# An antibody Fv against a DUF3263 protein

An arginine flanked by hydrophobic residues is the landmark of this site on the DUF3263 domain-containing protein from *Segniliparus rotundus*. The binder is an antibody Fv. All structures and outcomes here come from computer prediction, not from experiments.

Target: MIAGMKNAFGLDPLSADRLAFERLWFKTGAGKESAIRARFGESPVAYFQALNRLLDDPAAYRADPVLVKRLRRLRSARERVRRAA

Starting binder: VH: QVQLVQSGAEVKKPGASVKVSCKASGYTFTDYYMHWVRQAPGQGLEWMGTIYFGNGAANYAQKFQGRVSMTRDTSTSTVYMELSSLRYEDTAVYYCARNDYDDDDDDSSSNAIYLQYWGQGTLVTVSS VL: QSVLTQPASVSGSPGQSITISCTGTSSDVFLLIGISWYQQHPGKAPKLMIYEVSKRPSGVSSRFSGSKSGNTASLTISGLQAEDEADYYCFSFLGLFNFVFGGGTKLTVL

The two are predicted to dock like this:
């Protein structure tokens, strides 16, 4: 399975793991940030930067269209709030 | 109310293939995943794979790679699971199960996968 | 063997509370965040009882509750009744396209 998911959709294992992680998160807060550090060894800032780039990758959309569409909507909503502030 | 209705029981010989259907009725979305889960007599539940109904993309458990194919027909709201090169140990009840994705909560909600709607099951018996 | 480990059986008397455990491997804390629980009576399809660790779908009795601590998720049934006698399964996923059930627990009501 190592290269199978990537070969089928062009999605590397780390990117697939980010999407899998997003399926399981509960409300934003210390729990998610701690899980990000434990699972990925990344700061939350670095994680979300990588996730934002991944959401624009056609391979991510092909792999999980429902999740990617939802995450794109949440990103757009946050950008509108940030600009209005 | 979503109902999942599966095709009837099948008896097959070793080496043959079987194709089980699962038709959704009632209100249905096209933007969902259908999972297939089997249960051998006296055994637990075993996940086989999933298909995204919107575009037909499927992902299979490693154990079934190369033997299973999941497809769908948008005109009939039907999903199919085909298992080839059947063995005696493939005797099982095969379930389709659909997760429901709550799109109403856009902020900080979970996107977890859980199997809310289940078909009635299809017994496939592999016997010489 | 499943990466989600459940006891093969548990038993209790009517009116008691019982707990069914679902333990993941120590290296995958991620696995327990999205735990869901299914009840299956003989000859019937499984029924969703708990999702996202502790949430109860509409129509499921409040006698059923879910929790997790460390590497173990738990399903608790209070006020045990004869009709609770069934098999119970936990379920989660290991990755984007890799899902797993626990081995199942037979609950007997004595």
């Amino acid at each position: 399975m190592i290269a199978g998911m990537k070969n089928a959709f062009g999605l590397d294992p780390l990117s697939a793991d980010r999407l899998a992680f997003e399926r399981l998160w509960f409300k934003t807060g210390a729990g998610k940030e701690s899980a990000i550090r434990a699972r990925f060894g990344e700061s939350p800032v670095a994680y979300f930067q990588a996730l934002n780039r991944l959401l624009d990758d056609p391979a991510a959309y092909r792999a999980d269209p429902v999740l990617v569409k939802r995450l794109r909507r949440l990103r757009s909503a946050r950008e509108r709030v940030r600009r209005a502030a | 109310q979503v109902q999942l209705v599966q095709s009837g029981a099948e008896v097959k010989k070793p080496g043959a293939s079987v194709k089980v259907s699962c038709k959704a009725s009632g209100y249905t979305f096209t933007d969902y995943y259908m999972h297939w889960v089997r249960q051998a007599p006296g055994q637990g539940l075993e996940w086989m794979g999933t298909i995204y109904f919107g575009n037909g993309a499927a992902n299979y458990a490693q154990k079934f790679q190369g033997r299973v194919s999941m497809t769908r027909d948008t005109s009939t709201s039907t999903v199919y699971m085909e298992l080839s090169s059947l063995r005696y140990e493939d005797t099982a009840v095969y379930y389709c199960a659909r997760n429901d994705y709550d799109d109403d909560d856009d902020d900080s909600s979970s996107n977890a996968i859980y199997l809310q709607y289940w078909g009635q099951g299809t017994l496939v018996t592999v016997s010489s | 063997q499943s990466v989600l480990t459940q006891p093969a059986s548990v038993s209790g008397s009517p009116g008691q509370s019982i707990t069914i455990s679902c333990t993941g491997t120590s290296s995958d804390v991620f696995l327990l965040i999205g735990i869901s629980w299914y009840q299956q009576h003989p000859g019937k399809a499984p029924k969703l009882m708990i999702y996202e660790v502790s949430k109860r779908p509409s129509g499921v009795s409040s006698r059923f509750s879910g929790s997790k601590s460390g590497n173990t998720a738990s399903l608790t049934i209070s006020g045990l009744q004869a009709e609770d006698e069934a098999d119970y399964y936990c379920f989660s996923f290991l990755g984007l396209f890799n899902f797993v059930f626990g081995g199942g627990t037979k609950l007997t009501v004595l």

H: and L: mark the binder's heavy and light chains, each numbered sequentially; unprefixed residues are the target's. The landmark, R23, shares a helix with L19, A20 and L24, while another helix presents V66, K69, R70 and R73. Each mutant is built on the running best and compared with it.

## 1. H:S109->V and L:G34->A

What do slightly larger side chains in CDR-H3 and CDR-L1 do? They are predicted to be harmless, ranking about level. Before and after, H:109 only grazes R70 and L:34 only grazes L24, so the added carbon finds little to pack against. Neither change is kept.

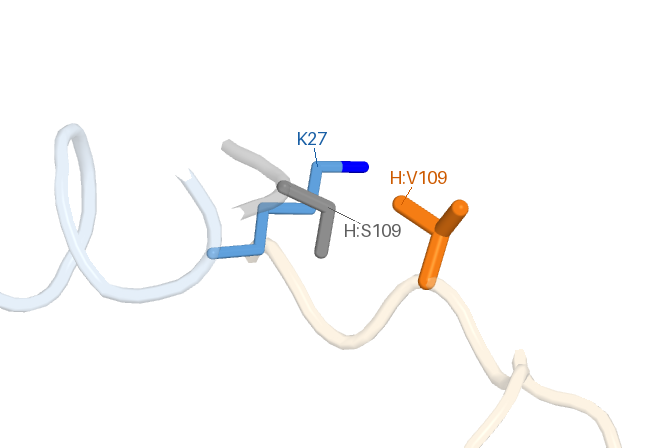
H:S109->V near K27, with the old binder overlaid on the new pose (old side chain gray, new orange, target blue). In every panel, a dashed line is a polar contact in that particular model; some don't hold up in repeat predictions, and the text doesn't count them.

## 2. H:S109->V and L:F93->M

What if the same valine comes with methionine in CDR-L3? Computed binding goes up, and both changes are kept. H:V109 now packs against F26 and L67, while L:M93 retains the phenylalanine's contacts with A20, R23 and L24. Since valine brought no gain in mutant 1, flexible methionine may let the loops settle differently.

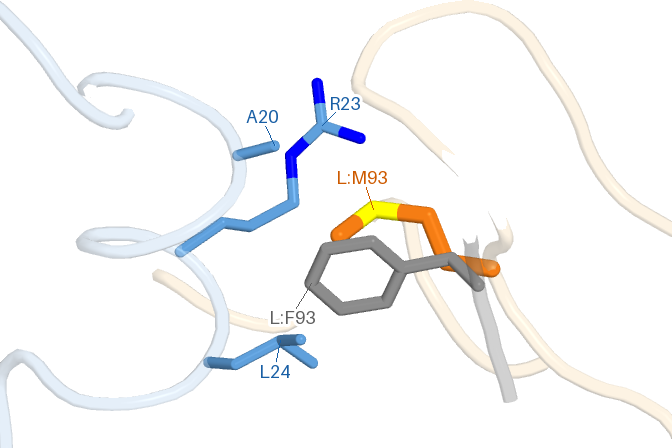
L:F93->M beside A20, R23 and L24.

## 3. H:Y52->F, H:N55->H and L:F30->L

How do two CDR-H2 changes and one in CDR-L1 fare? They are predicted to stabilize the complex, and all carry forward. H:F52 still covers P65 and V66. H:H55 hydrogen-bonds to the R62 backbone, which asparagine hardly reached. L:L30 packs against R39, previously only brushed, and H:D103 gains a backbone hydrogen bond with R70. The credit cannot be divided.

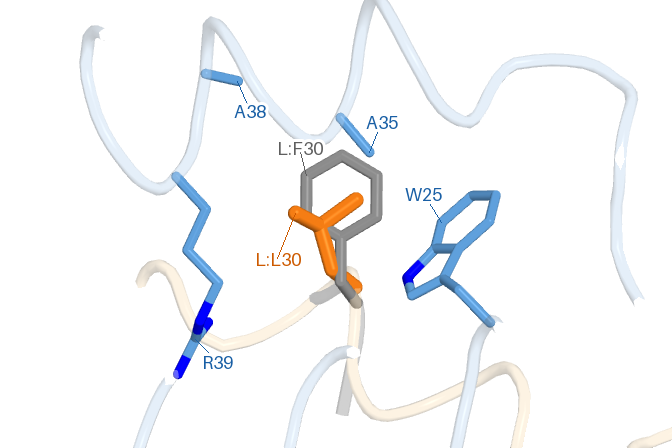
L:F30->L among W25, A35, A38 and R39.

## 4. H:S108->H and L:L96->F

Do rings suit these CDR-H3 and CDR-L3 positions? The mutant ranks lower and is dropped. H:108 stays peripheral. L:F96 reaches F9, A63 and D64 but gives up leucine's packing on A20 and R23 and its backbone hydrogen bond to R23. Its neighbour L:F97 loses F9 and A63, suggesting that the rings compete for space.

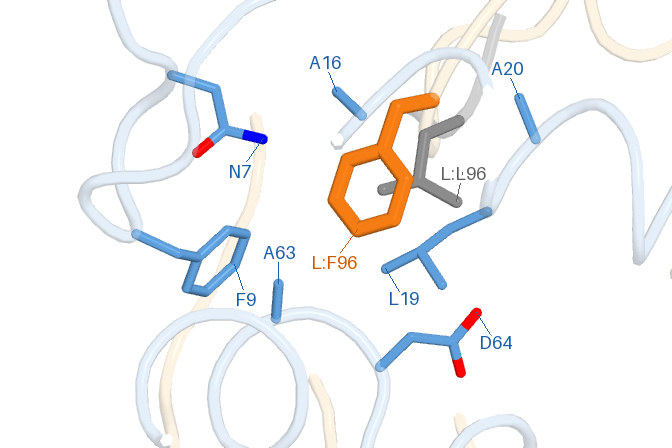
L:L96->F with F9, A16, L19, A20, A63 and D64.

## 5. H:F52->L and H:V109->L

Can leucine serve at both positions? Predicted binding is much weaker, so neither change stays. H:L52 holds P65 but loses V66, and H:L109 trades F26 for a backbone hydrogen bond to R23. The H:H55 bond to R62 and the L:L96 contacts with R23 disappear. A flat ring may support CDR-H2 better, though either change could be responsible.

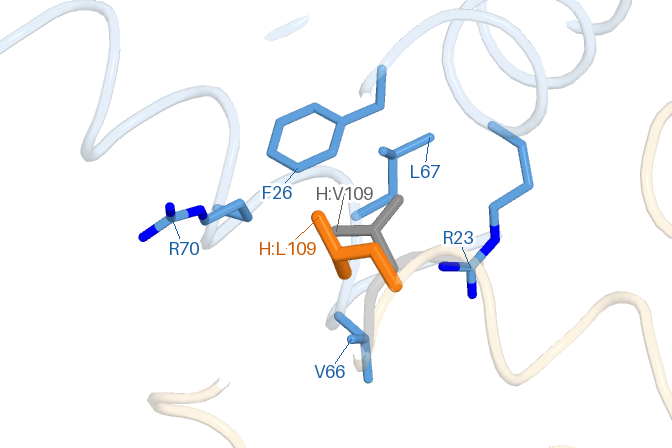
H:V109->L with R23, F26, V66, L67 and R70.

## 6. H:D105->W and H:V109->N

What happens when CDR-H3 swaps an acid for a ring and a valine for an amide? The pair is predicted to be harmful and is discarded. H:W105 merely skims R73, losing aspartate's backbone hydrogen bond to R70. H:N109 makes such a bond but abandons the packing on F26, L67 and R70. Removing negative charge near arginines may also cost something.

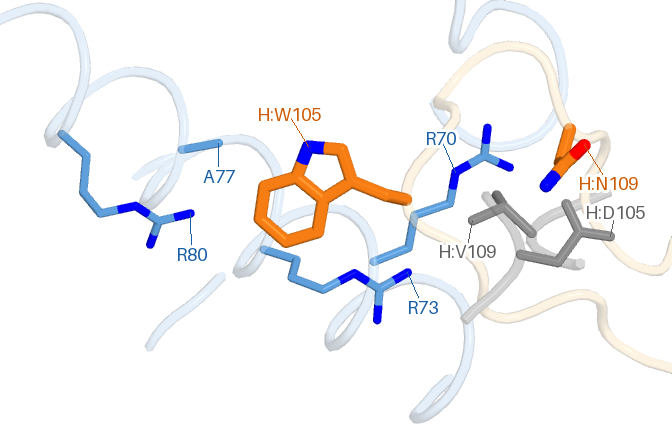
H:V109->N and H:D105->W near R70, R73, A77 and R80, with the old binder overlaid on the new pose.

## 7. H:Y101->V and L:F99->L

Can aliphatic residues replace an aromatic in each CDR3? Computed binding goes down sharply, and the running best stands. H:Y101 packed on V66 and L:F99 brushed R23; neither replacement keeps a stable contact. H:D103 and H:D105 also lose their backbone bonds to R70, so the tyrosine may help position its loop.

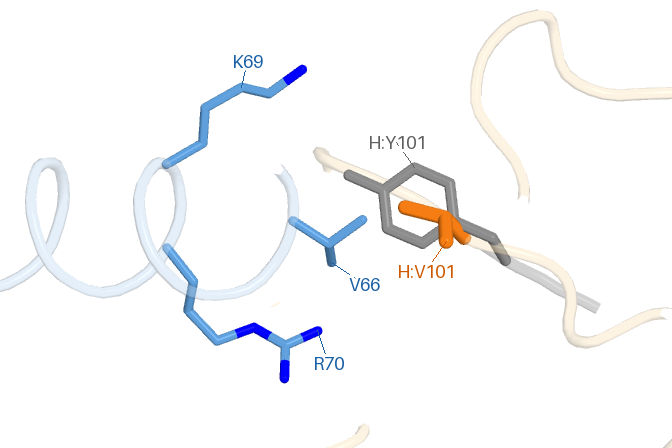
H:Y101->V near V66, K69 and R70.

## 8. L:V29->D and L:F97->I

What about an acid in CDR-L1 and a smaller hydrophobe in CDR-L3? This mutant ranks higher and becomes the running best. L:D29 just reaches R39, where valine had no lasting contact, plausibly adding charge attraction. L:I97 keeps F9 and exchanges A63 for N7. Elsewhere, H:Y33 gains P65 and L:L30 gains A20, although L:L96 stops packing on R23.

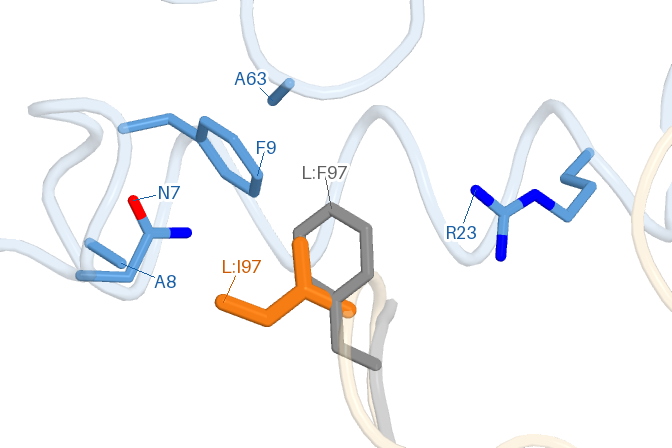
L:F97->I with N7, A8, F9, R23 and A63.

## 9. H:F52->Y and L:I97->F

What follows from restoring these starting residues? They are predicted to destabilize the complex and are not kept. H:Y52 covers P65 and V66 as before, but L:F97 leaves N7 and F9 and scarcely meets A63, while L:L30 loses A20. The contacts point toward L:97, without clearing the tyrosine's hydroxyl.

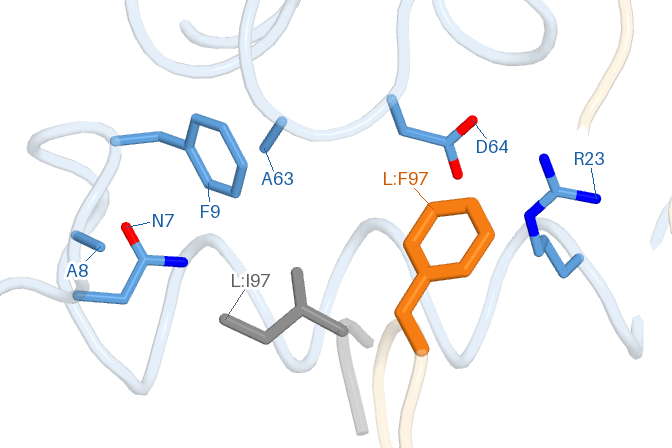
L:I97->F with N7, F9, A63 and D64.

## 10. H:Y101->V and L:L30->W

How does shrinking H:101 combine with enlarging L:30? The mutant ranks far lower and is set aside. H:V101 touches V66 but loses tyrosine's packing and hydrogen bond with R70. L:W30 keeps A20, L24 and R39 but loses F21. Together with mutant 7, this suggests valine is too short at H:101, although it never appears alone.

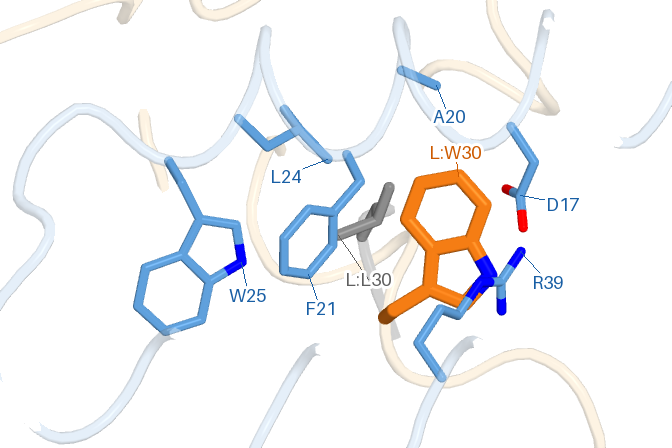
L:L30->W among A20, F21, L24, W25 and R39.

## 11. L:D28->Y and L:L96->F

Does the light chain accommodate these aromatics? Predicted binding is far weaker, and both are dropped. L:Y28 forfeits the salt bridge to R39 with nothing in return. As in mutant 4, L:F96 shifts toward F9 and A63, losing A20 and the R23 bond. H:Y33 also loses P65 and V66, suggesting a wider disturbance.

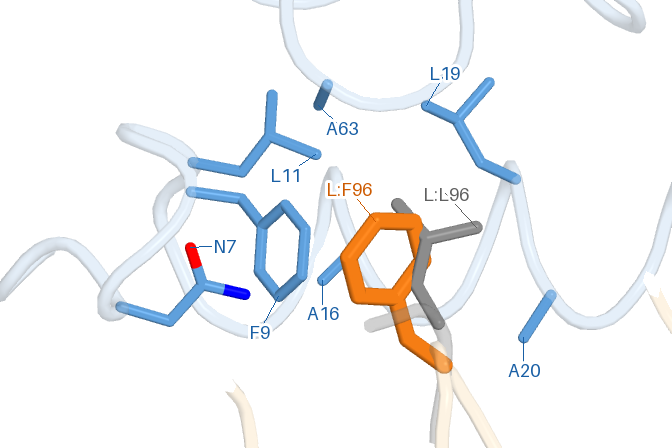
L:L96->F with F9, L11, A16, L19, A20 and A63.

## 12. H:Y33->V and L:L96->M

What do valine in CDR-H1 and methionine in CDR-L3 do? They are predicted to be very harmful and are not retained. No reliable pose emerges, so new contacts cannot explain the result. Valine could not reproduce the H:Y33 hydrogen bond to D64, but methionine might also upset the fit leucine had against A16, L19 and A20.

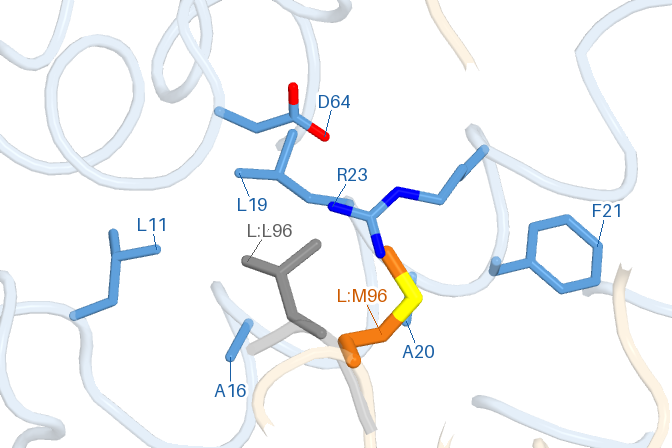
L:L96->M near A16, L19, A20 and R23, with the mutant overlaid on the earlier pose.

## 13. H:H55->A, H:D106->Q and L:M93->F

How does this combination across CDR-H2, CDR-H3 and CDR-L3 fare? Computed binding goes down steeply, again without a trustworthy pose, and the running best remains. Alanine removes the side chain that bonded to R62, glutamine neutralizes an acid beside K27, and phenylalanine restores a rigid ring by R23. Which matters most is unknown.

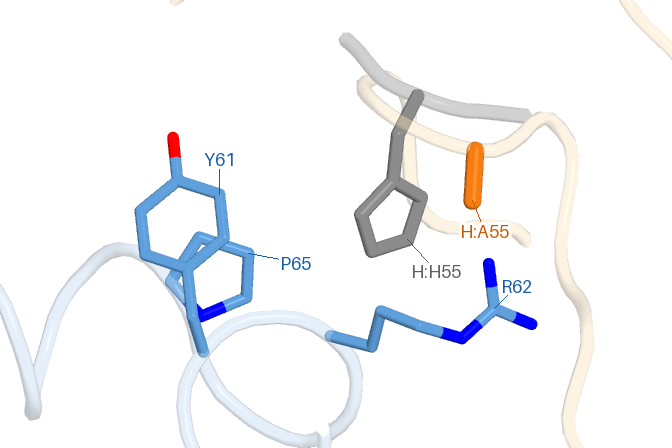
H:H55->A near Y61, R62 and P65, with the mutant overlaid on the earlier pose.

## 14. H:S108->G and H:V109->I

Do small adjustments within CDR-H3 matter? They are predicted to be harmless, with no real gain, and are not adopted. H:108 grazes R70 either way. H:V109 by now only brushes R23 and L24, and isoleucine similarly brushes F26 and R70, so little packing seems at stake.

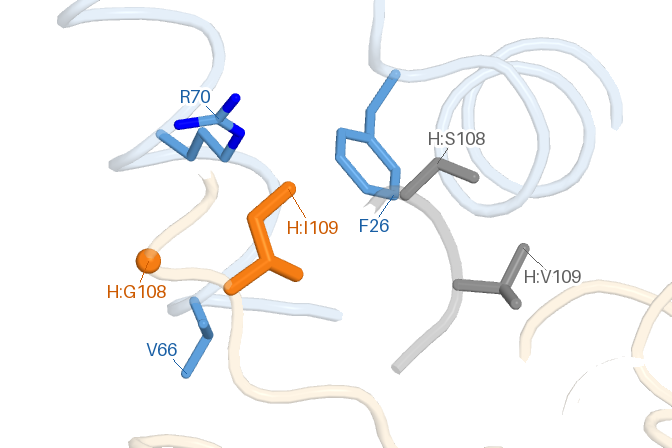
H:V109->I and H:S108->G near F26, V66 and R70, with the old binder overlaid on the new pose.

## 15. H:H55->W and H:D103->L

Can hydrophobic residues replace these polar ones? The pair is predicted to destabilize the complex greatly and is dropped. H:W55 packs on Y61 and R62 but loses the hydrogen bond to the R62 backbone. H:L103 loses the salt bridge and backbone bond with R73, and H:Y33 lets go of D64. The added packing apparently cannot repay these losses.

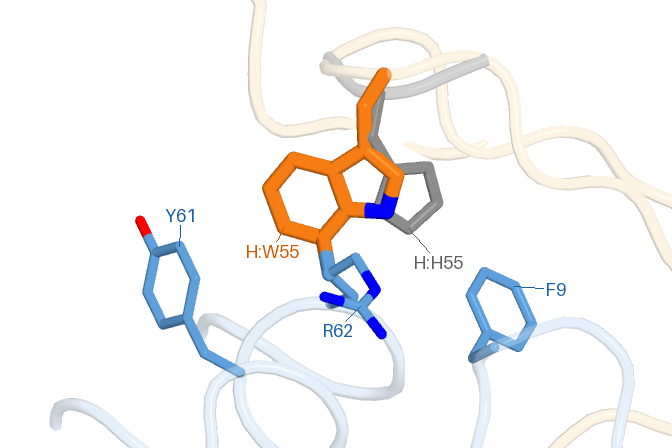
H:H55->W near F9, Y61 and R62, with the old binder overlaid on the new pose.

## What this target wants

Mutant 8 is the overall best, carrying H:Y52->F, H:N55->H, H:S109->V, L:V29->D, L:F30->L, L:F93->M and L:F97->I. It ranks far higher than the start, with a moderately confident predicted interface.

Final binder: VH: QVQLVQSGAEVKKPGASVKVSCKASGYTFTDYYMHWVRQAPGQGLEWMGTIFFGHGAANYAQKFQGRVSMTRDTSTSTVYMELSSLRYEDTAVYYCARNDYDDDDDDSVSNAIYLQYWGQGTLVTVSS VL: QSVLTQPASVSGSPGQSITISCTGTSSDDLLLIGISWYQQHPGKAPKLMIYEVSKRPSGVSSRFSGSKSGNTASLTISGLQAEDEADYYCFSMLGLINFVFGGGTKLTVL

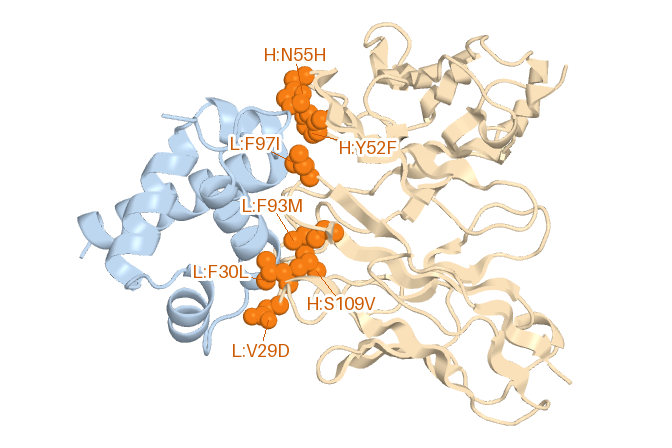
The final complex, with the target pale blue, the binder pale orange and changed side chains as orange spheres.

Because changes always came in groups, each preference is an inference. On the heavy chain, the predictions favor aromatics over P65 and V66: H:Y33, which also bonds to D64, H:F52, and H:Y101, which also reaches R70. They favor histidine at H:55 for the R62 backbone.

On the light chain, they favor medium-sized, nonaromatic hydrophobes: L:L30, L:M93 and L:L96 along the helix from A16 to L24, and L:I97 against N7 and F9. Acids suit the basic rim, with L:D28 at R39, H:D31 at K69 and H:D103 at R73. H:108 and H:109 tolerate conservative changes.

The predictions argue against bulky rings at L:30, L:96 and L:97, shortening the heavy-chain aromatics, and trading salt bridges or hydrogen bonds for hydrophobic bulk.